Target, a bacterial N-acetylglutamate synthase (possibly a single domain of it): MQYDLEGKMFRLVSATSNGQVDENTIFKYHQNGIRVWAEYSGGAILVGHLVATQNHDGSLEMLYHHIAENNQIMYGKCHSIPSRNKDGKLRFEEHWEWLSGDCSQGQSTILEL

Starting binder, a 117-residue nanobody: EVQLVESGGGLVQTGGSLRLSCTASGSISRFFIMGWYRQVPGTQYELVAGILSSGRTFYEDSVKGRFTISRDNAKNTLYLQMNSLKPEDTGMYYCAGEERNDDDSSWGQGTQVTVSS

Predicted starting complex, target first:
């Protein structure tokens, strides 16, 4: 699946209860070739960043970190699977695992604004 | 089904201002997010500004500081105040609303904004 993330913004649609991103968090993505990065903040997230590489099938292999409202630093890894909604907007199904805290796994969905 | 109708577009000189309105046929409180998008013919839609149900706003970088999105739930109307307009702001402006579910969206038919030098 081909796409270009440069300048695109995303919001959370859904997540498992062990996530910290909420519906008020906004992601701003950048892309140069297979190199992807983003900033995110809002809701429970004070400041967040991620880096990723894009696989041939369009999926992303990602590391993320952020400062949450309680000033805790949290970080993890994520595998993101792209799709498009009926309006042609990008959607990512995110399969993530905390590498801090309780090291639990979770899922979420984000949608292009 | 909610219908969205934009108005307030027109021709304006560089440096001028316009206020766009988007009136809904039903309650806009049903939308988790509302936004304004623009398109120059032959290009993809570009997000201009949005507002979440929480009241948090977000803007495309080129319009920050010049444009202000707002909504009036009592009048079921979304606004875009556009100041310090530039020729590159020219385009068809669309209002859109999304419910919390990820495939439920409503779009207006657009209002033309033309900024002359």
């Amino acid at each position: 699946m081909q796409y270009d993330l440069e300048g695109k913004m995303f919001r959370l649609v859904s997540a498992t209860s062990n996530g910290q991103v909420d519906e008020n968090t906004i992601f701003k993505y950048h892309q140069n070739g297979i190199r992807v990065w983003a900033e995110y903040s809002g809701g429970a997230i004070l400041v967040g960043h991620l880096v990723a590489t894009q696989n041939h099938d369009g999926s992303l292999e990602m590391l993320y970190h952020h400062i949450a409202e309680n000033n805790q630093i949290m970080y993890g890894k994520c595998h993101s699977i792209p799709s498009r909604n009926k309006d042609g907007k990008l959607r990512f199904e995110e399969h993530w695992e905390w590498l801090s805290g309780d090291c639990s796994q979770g899922q979420s969905t984000i949608l292009e604004l | 089904e909610v219908q969205l109708v934009e108005s307030g577009g027109g021709l304006v000189q560089t440096g001028g201002s316009l206020r766009l309105s988007c009136t809904a046929s039903g309650s806009i409180s049903r939308f988790f997010i509302m936004g304004w998008y623009r398109q120059v013919p032959g290009t993809q839609y570009e997000l201009v500004a949005g507002i979440l149900s929480s009241g948090r706003t977000f803007y495309e970088d080129s319009v920050k500081g010049r444009f202000t999105i707002s909504r009036d739930n009592a009048k079921n109307t979304l606004y875009l105040q556009m100041n310090s307009l530039k020729p590159e702001d020219t385009g068809m402006y669309y209002c859109a609303g999304e419910e919390r579910n990820d495939d439920d969206s409503s779009w207006g038919q657009g209002t033309q904004v033309t900024v002359s030098s």

The site on the target spans strand residues, including Arg11, Val13, Ile26, Lys28, Asn85, Lys89, Arg91 and Leu111, and loop residues, including Glu23, Asn24, Asp87 and Leu113. The starting binder meets it with all three CDRs and several framework residues. Numbering runs sequentially along each chain and follows no antibody scheme. All structures and binding effects here are computed, and none is measured in a laboratory.

Each mutant is made from, and compared with, the parent sequence, meaning the best design up to that point. Replacements are always in the binder.

If R100K is engineered into CDR3, the target is predicted to find the binder an essentially unchanged partner. Arg100 forms a salt bridge with the target's Glu23. Lysine keeps that bridge, packs against Glu23 and adds a backbone hydrogen bond to the target's Arg11, while the binder's Asp102 loses its contacts with the target's Val13 and Arg91. Either positive side chain appears to serve, and the parent sequence is retained.

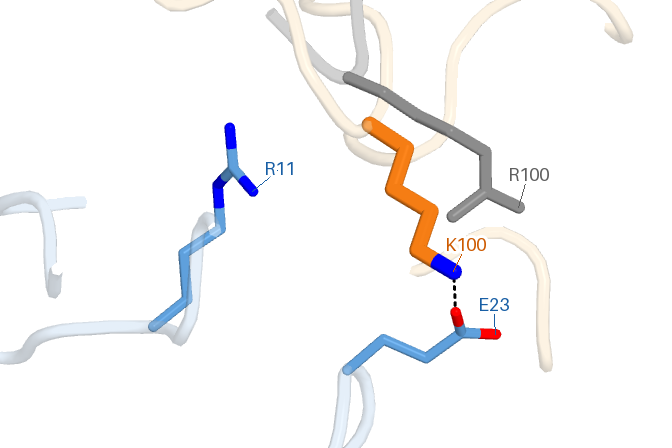
R100K beside target Arg11 and Glu23, with the old side chain gray, the new one orange and target residues blue. Only one of the repeated predictions is pictured each time, with dashes for its possible hydrogen bonds; the text goes by what most predictions agree on, which may be fewer bonds.

Given R56T in CDR2, the model would expect largely unaltered binding. Arg56 hydrogen-bonds to the backbone of the target's Asn24 and Ser41 and lies against its Ile26, whereas the short threonine makes no lasting contact. The contacts do not explain why this loss costs so little. Arg56 stays.

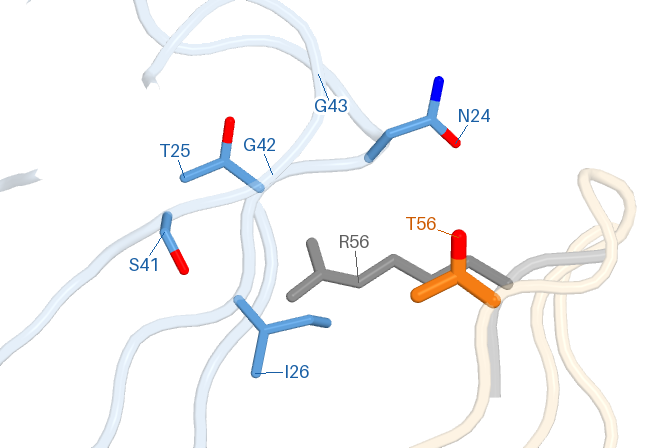
R56T with target Asn24, Thr25, Ile26, Ser41, Gly42 and Gly43.

Next to the parent sequence, the I33Y mutant is predicted to bind better. In CDR1, Ile33 packs against the target's Arg11 and Leu113, and tyrosine keeps only the Leu113 contact. Elsewhere, the binder's Arg100 and Asp102 settle against the target's Glu23 and Leu111, respectively. The broad ring may suit the nonpolar leucine or help seat CDR3, although its own contacts do not account for the gain. I33Y is carried forward.

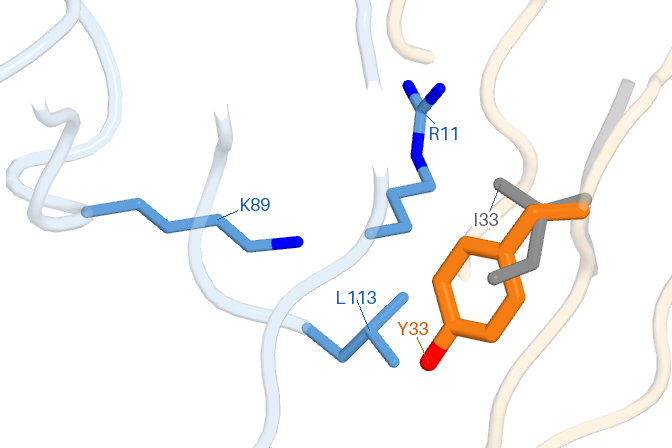
I33Y with target Arg11, Lys89 and Leu113.

With L52S in CDR2, the target is expected to find the binder a far looser partner. Leu52 rests on the target's Asn24 and Ile26. The serine mutant has no reliably modelled binding position, so its contacts cannot be read. A small polar side chain presumably leaves Ile26 without the nonpolar cover that leucine provides. Leu52 is kept.

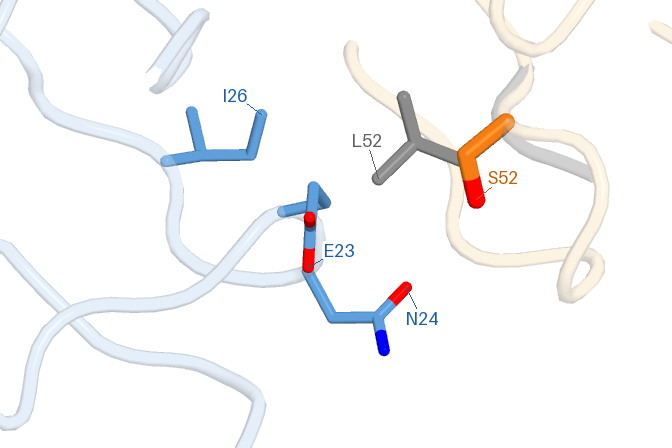
L52S, superposed on the parent's pose, with target Glu23, Asn24 and Ile26.

Given F32H in CDR1, the model would expect improved binding. Phe32 packs against the target's Arg11 and Glu23. Histidine remains against Glu23 and also hydrogen-bonds to its backbone, which a phenyl ring cannot do. The binder's Tyr33 and the backbone of its Asp102 now engage Arg11, though some contacts lapse, including the bond from its Ser54 to the target's Asn24. A ring that both packs and hydrogen-bonds seems well matched to this polar loop. F32H joins the parent sequence.

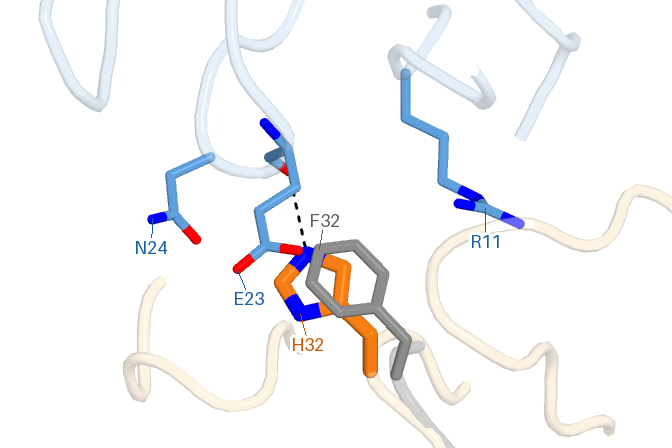
F32H with target Arg11, Glu23 and Asn24.

Compared with that new parent, the H32P mutant is predicted to bind far worse. Proline gives up both the hydrogen bond and the packing with the target's Glu23 and only grazes its Arg11. The binder's Arg100 also stops packing against Glu23. Proline has no hydrogen-bond donor and constrains the backbone, so it may both remove an anchor and distort CDR1. His32 remains.

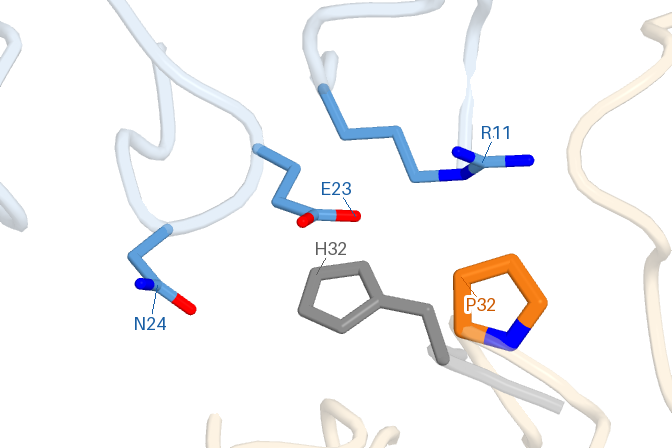
H32P with target Arg11, Glu23 and Asn24.

If S54N and R100K are introduced together, the target is predicted to find the binder a tighter partner. In CDR2, Ser54 by now scarcely reaches the target's Asn24, and the longer asparagine hydrogen-bonds to it. Lys100 preserves the backbone bond to the target's Arg11 and the packing on its Glu23, but not the salt bridge. R100K alone was neutral in an earlier background, which points toward Asn54 without isolating its effect. Both replacements are carried forward.

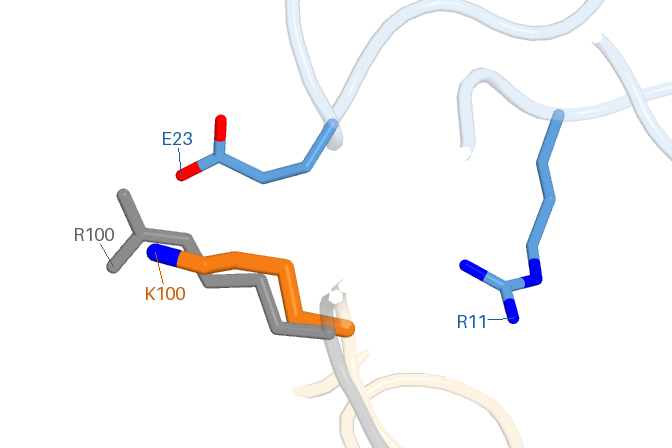
R100K with target Arg11 and Glu23.

Given Y59M in CDR2, the model would expect about the same binding. Tyrosine and methionine alike make only glancing contact with the target's Met9, so there is probably little to gain or lose in this exchange. Tyr59 is retained.

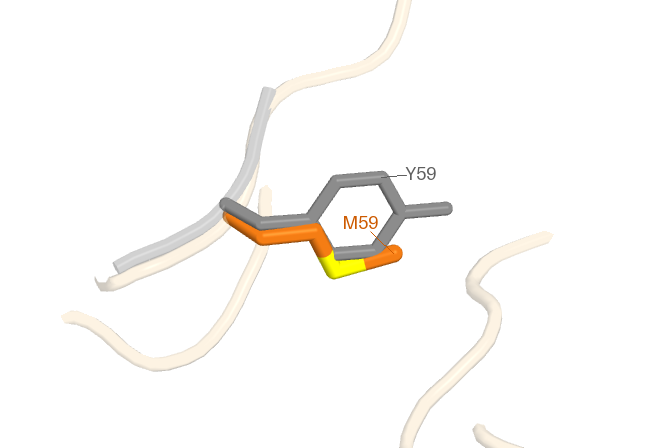
Y59M, with no target residue near enough to be drawn.

Next to the parent sequence, the S105T mutant is predicted to bind about equally well. The backbone of Ser105, in CDR3, hydrogen-bonds to the target's Asp87, while threonine merely brushes Asp87 and Lys89. The binder's Asp104 also leaves the target's Lys86. These loop contacts appear to contribute little, and the replacement is not adopted.

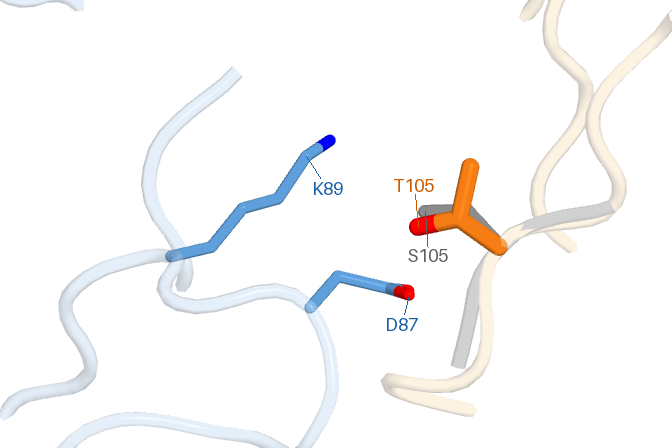
S105T with target Asp87 and Lys89.

With D102G in CDR3, the target is expected to find the binder much the same partner. Asp102 makes a backbone hydrogen bond to the target's Arg11, and glycine makes only faint contact with its Arg11, Val13 and Leu111. The binder's Asp103 loses its contacts with the target's Asn85, Arg91 and Leu111, while its Ser105 gains a hydrogen bond to the target's Asp87. The contacts do not show why these losses are tolerated. Asp102 stays.

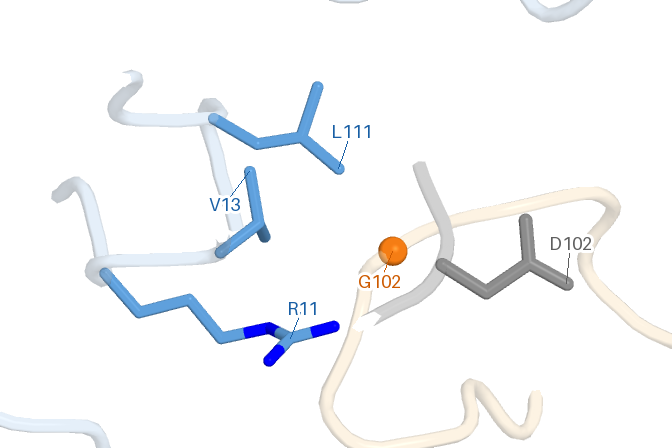
D102G with target Arg11, Val13 and Leu111.

Given N54R in CDR2, the model would expect diminished binding. The hydrogen bond from Asn54 to the target's Asn24 disappears, and arginine hardly meets that residue. Considered with the earlier serine, this suggests that a mid-sized amide has the right reach for Asn24 and that extra length or charge is no substitute. Asn54 is kept.

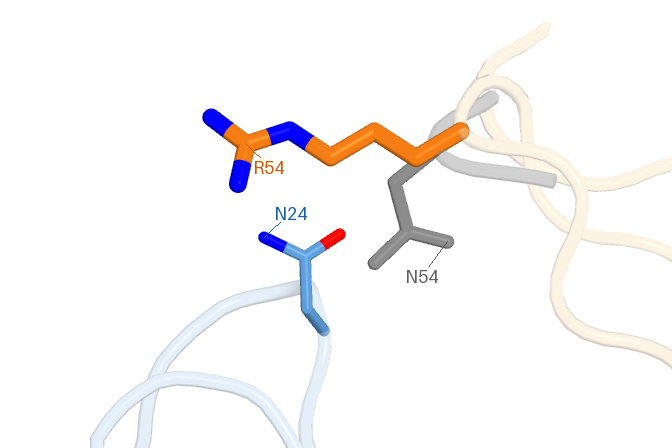
N54R with target Asn24.

Relative to the parent sequence, the D103T mutant is predicted to bind about as well. In CDR3, Asp103 packs against the target's Val13 and Leu111, bonds through its backbone to Asn85 and forms a salt bridge with Arg91. Threonine keeps the packing and the backbone bond, and meets Arg91 with a hydrogen bond and packing instead. A compact polar side chain thus seems sufficient, even without a charge. The parent sequence is unchanged.

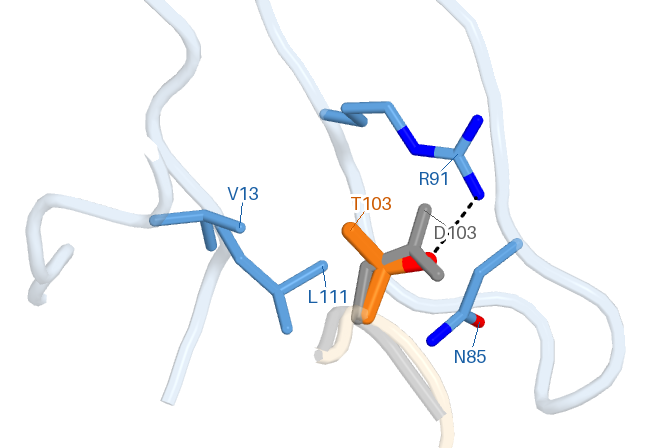
D103T with target Val13, Asn85, Arg91 and Leu111.

If E99H and D103Y are engineered into CDR3, the target is predicted to find the binder a much looser partner. His99 lacks the backbone hydrogen bond that Glu99 makes to the target's Arg11, and Tyr103 touches Val13 but abandons Asn85, Arg91 and Leu111. Farther away, the binder's His32 leaves the target's Glu23, and its Glu98 loses a salt bridge with the target's Lys89. The disturbance is broad, and this mutant alone cannot assign it to either replacement. Neither is kept.

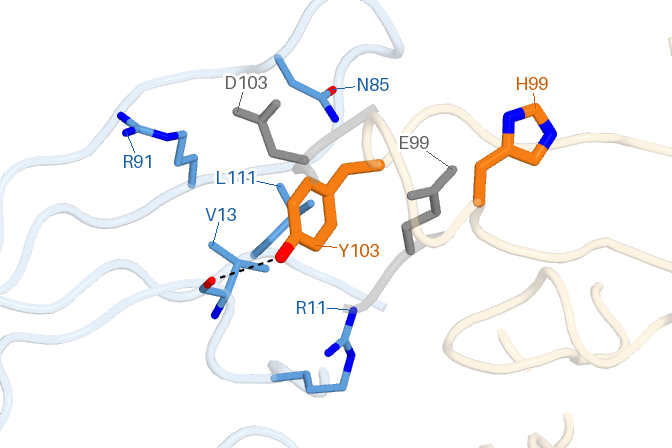
D103Y and E99H with target Arg11, Val13, Asn85, Arg91 and Leu111.

Given L52F in CDR2, the model would expect weaker binding. Phenylalanine stays on the target's Ile26 and reaches its Arg11 and Leu113, but gives up Asn24. The binder's Asp104 also comes close to the like-charged Asp87 of the target. As serine fares poorly here too, the position appears to need leucine's size and shape as well as its nonpolar character. Leu52 remains.

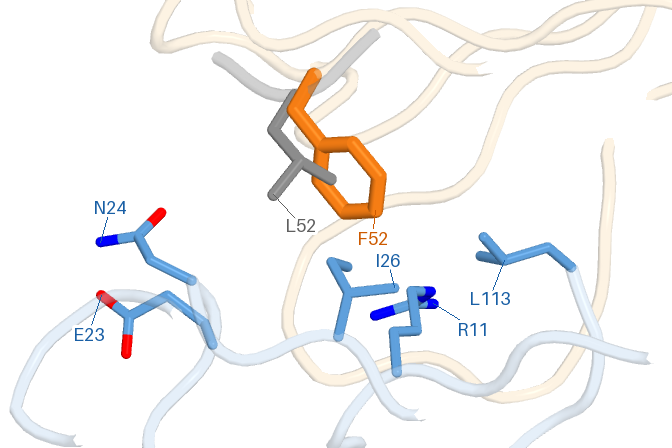
L52F with target Arg11, Glu23, Asn24, Ile26 and Leu113.

Next to the parent sequence, the D102S mutant is predicted to bind comparably. Serine preserves the hydrogen bond to the target's Arg11, as is reasonable for a bond made by the backbone. Together with the glycine mutant, this implies that the carboxylate at this CDR3 position is dispensable. The replacement is not carried forward.

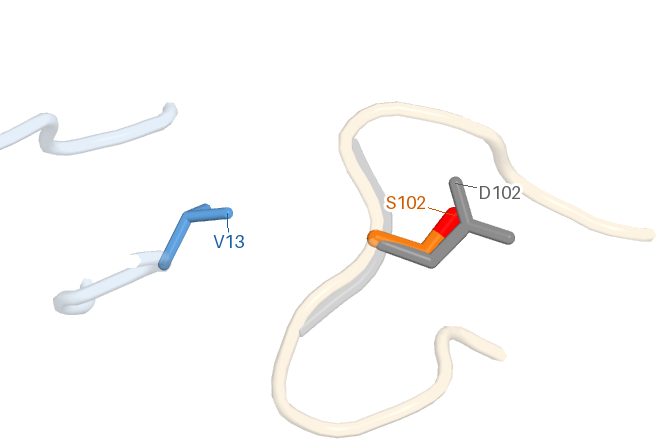
D102S with target Val13.

With L52T and Y59E together in CDR2, the target is expected to find the binder a far looser partner. Thr52 packs against the target's Ile26 but not its Asn24, and Glu59, like tyrosine, only skims its Met9. The binder's His32, Arg56 and Glu99 lose hydrogen bonds to the target's Glu23, Asn24 and Arg11, respectively, and new bonds from its Ser53 and Asn101 evidently do not compensate. The other mutants at position 52 make threonine the likelier cause, but the new charge at 59 is not tested alone. Both are discarded.

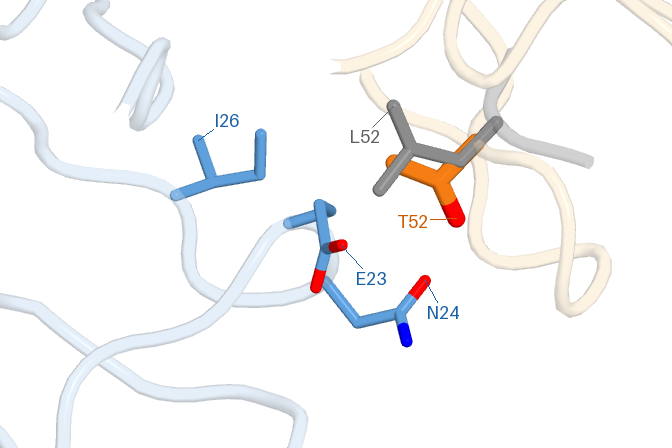
L52T with target Glu23, Asn24 and Ile26.

Given H32R in CDR1 and N101M in CDR3, the model would expect greatly diminished binding. Arg32 packs against the target's Glu23 and forms a salt bridge with it, but lacks histidine's bond to its backbone. Met101, like Asn101, has little contact with the target's Val13. The binder's Glu99 and Lys100 both lose their backbone bonds to the target's Arg11. A new charge pair apparently cannot offset these losses, though the effects of the two replacements cannot be separated. Neither is retained.

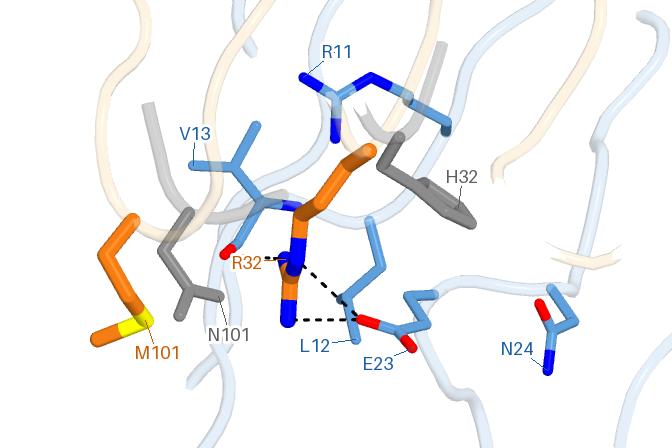
H32R and N101M with target Arg11, Leu12, Val13, Glu23 and Asn24.

Compared with the parent sequence, the mutant bearing D103Y alone is predicted to bind far worse. Tyrosine packs against the target's Val13 and hydrogen-bonds to its backbone, but forfeits Asn85, Arg91 and Leu111. As in the double mutant with E99H, the binder's His32 and Glu98 lose the target's Glu23 and Lys89, so D103Y suffices for those changes. Because threonine is tolerated, the likely cause is bulk that shifts the binder, rather than the missing charge. Asp103 stays.

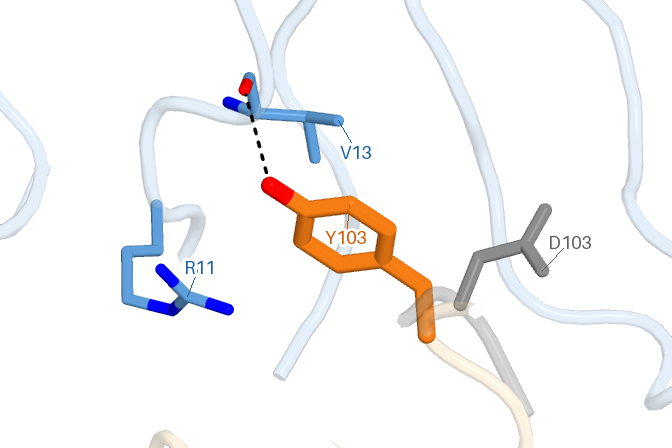
D103Y, with the parent superposed on the mutant's pose, beside target Arg11 and Val13.

The best design overall carries F32H, I33Y, S54N and R100K. It is predicted to bind far better than the starting nanobody, and its interface is modelled with confidence.

Final sequence: EVQLVESGGGLVQTGGSLRLSCTASGSISRFHYMGWYRQVPGTQYELVAGILSNGRTFYEDSVKGRFTISRDNAKNTLYLQMNSLKPEDTGMYYCAGEEKNDDDSSWGQGTQVTVSS

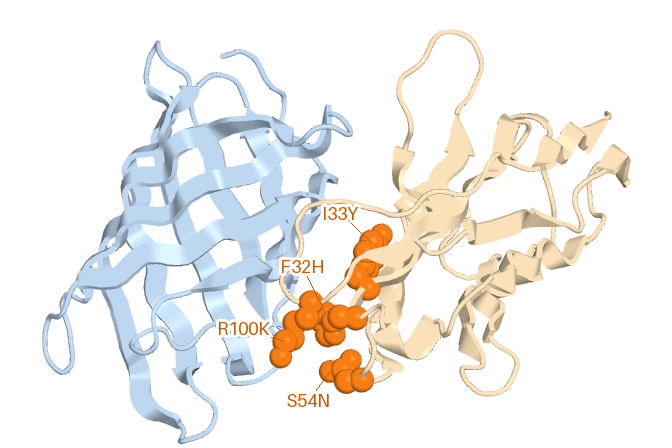
The final complex, with the target pale blue, the binder pale orange and the side chains that differ from the start as orange spheres.

The predictions favor a binder that fits the target's Glu23–Ile26 stretch closely. This calls for a hydrogen-bonding ring, histidine, at position 32 against Glu23, leucine at 52 over Asn24 and Ile26, and probably asparagine at 54 to pair with Asn24. They also favor tyrosine at 33 against the target's Arg11 and Leu113, and a compact polar residue, aspartate or threonine, at 103 among its Val13, Leu111 and Arg91.

In the final model, the CDR3 backbone hydrogen-bonds to the target's Arg11, and the binder's Tyr37, Leu47 and Phe58 cover the target's Leu113. The binder's Glu98 pairs with the target's Arg11 and Lys89, and its Asp61 with the target's Lys28. Tyr37, Leu47, Phe58, Asp61 and Glu98 are never varied, so their importance is inferred from structure alone. Positions 56, 59, 100, 102 and 105 tolerate the single replacements tried.

The predictions disfavor proline at 32, a small polar or an aromatic side chain at 52, arginine at 54 and a bulky ring at 103, along with the combination of Arg32 and Met101. New contacts tend not to help when they come at the expense of the existing fit around the target's Glu23 and Asn24.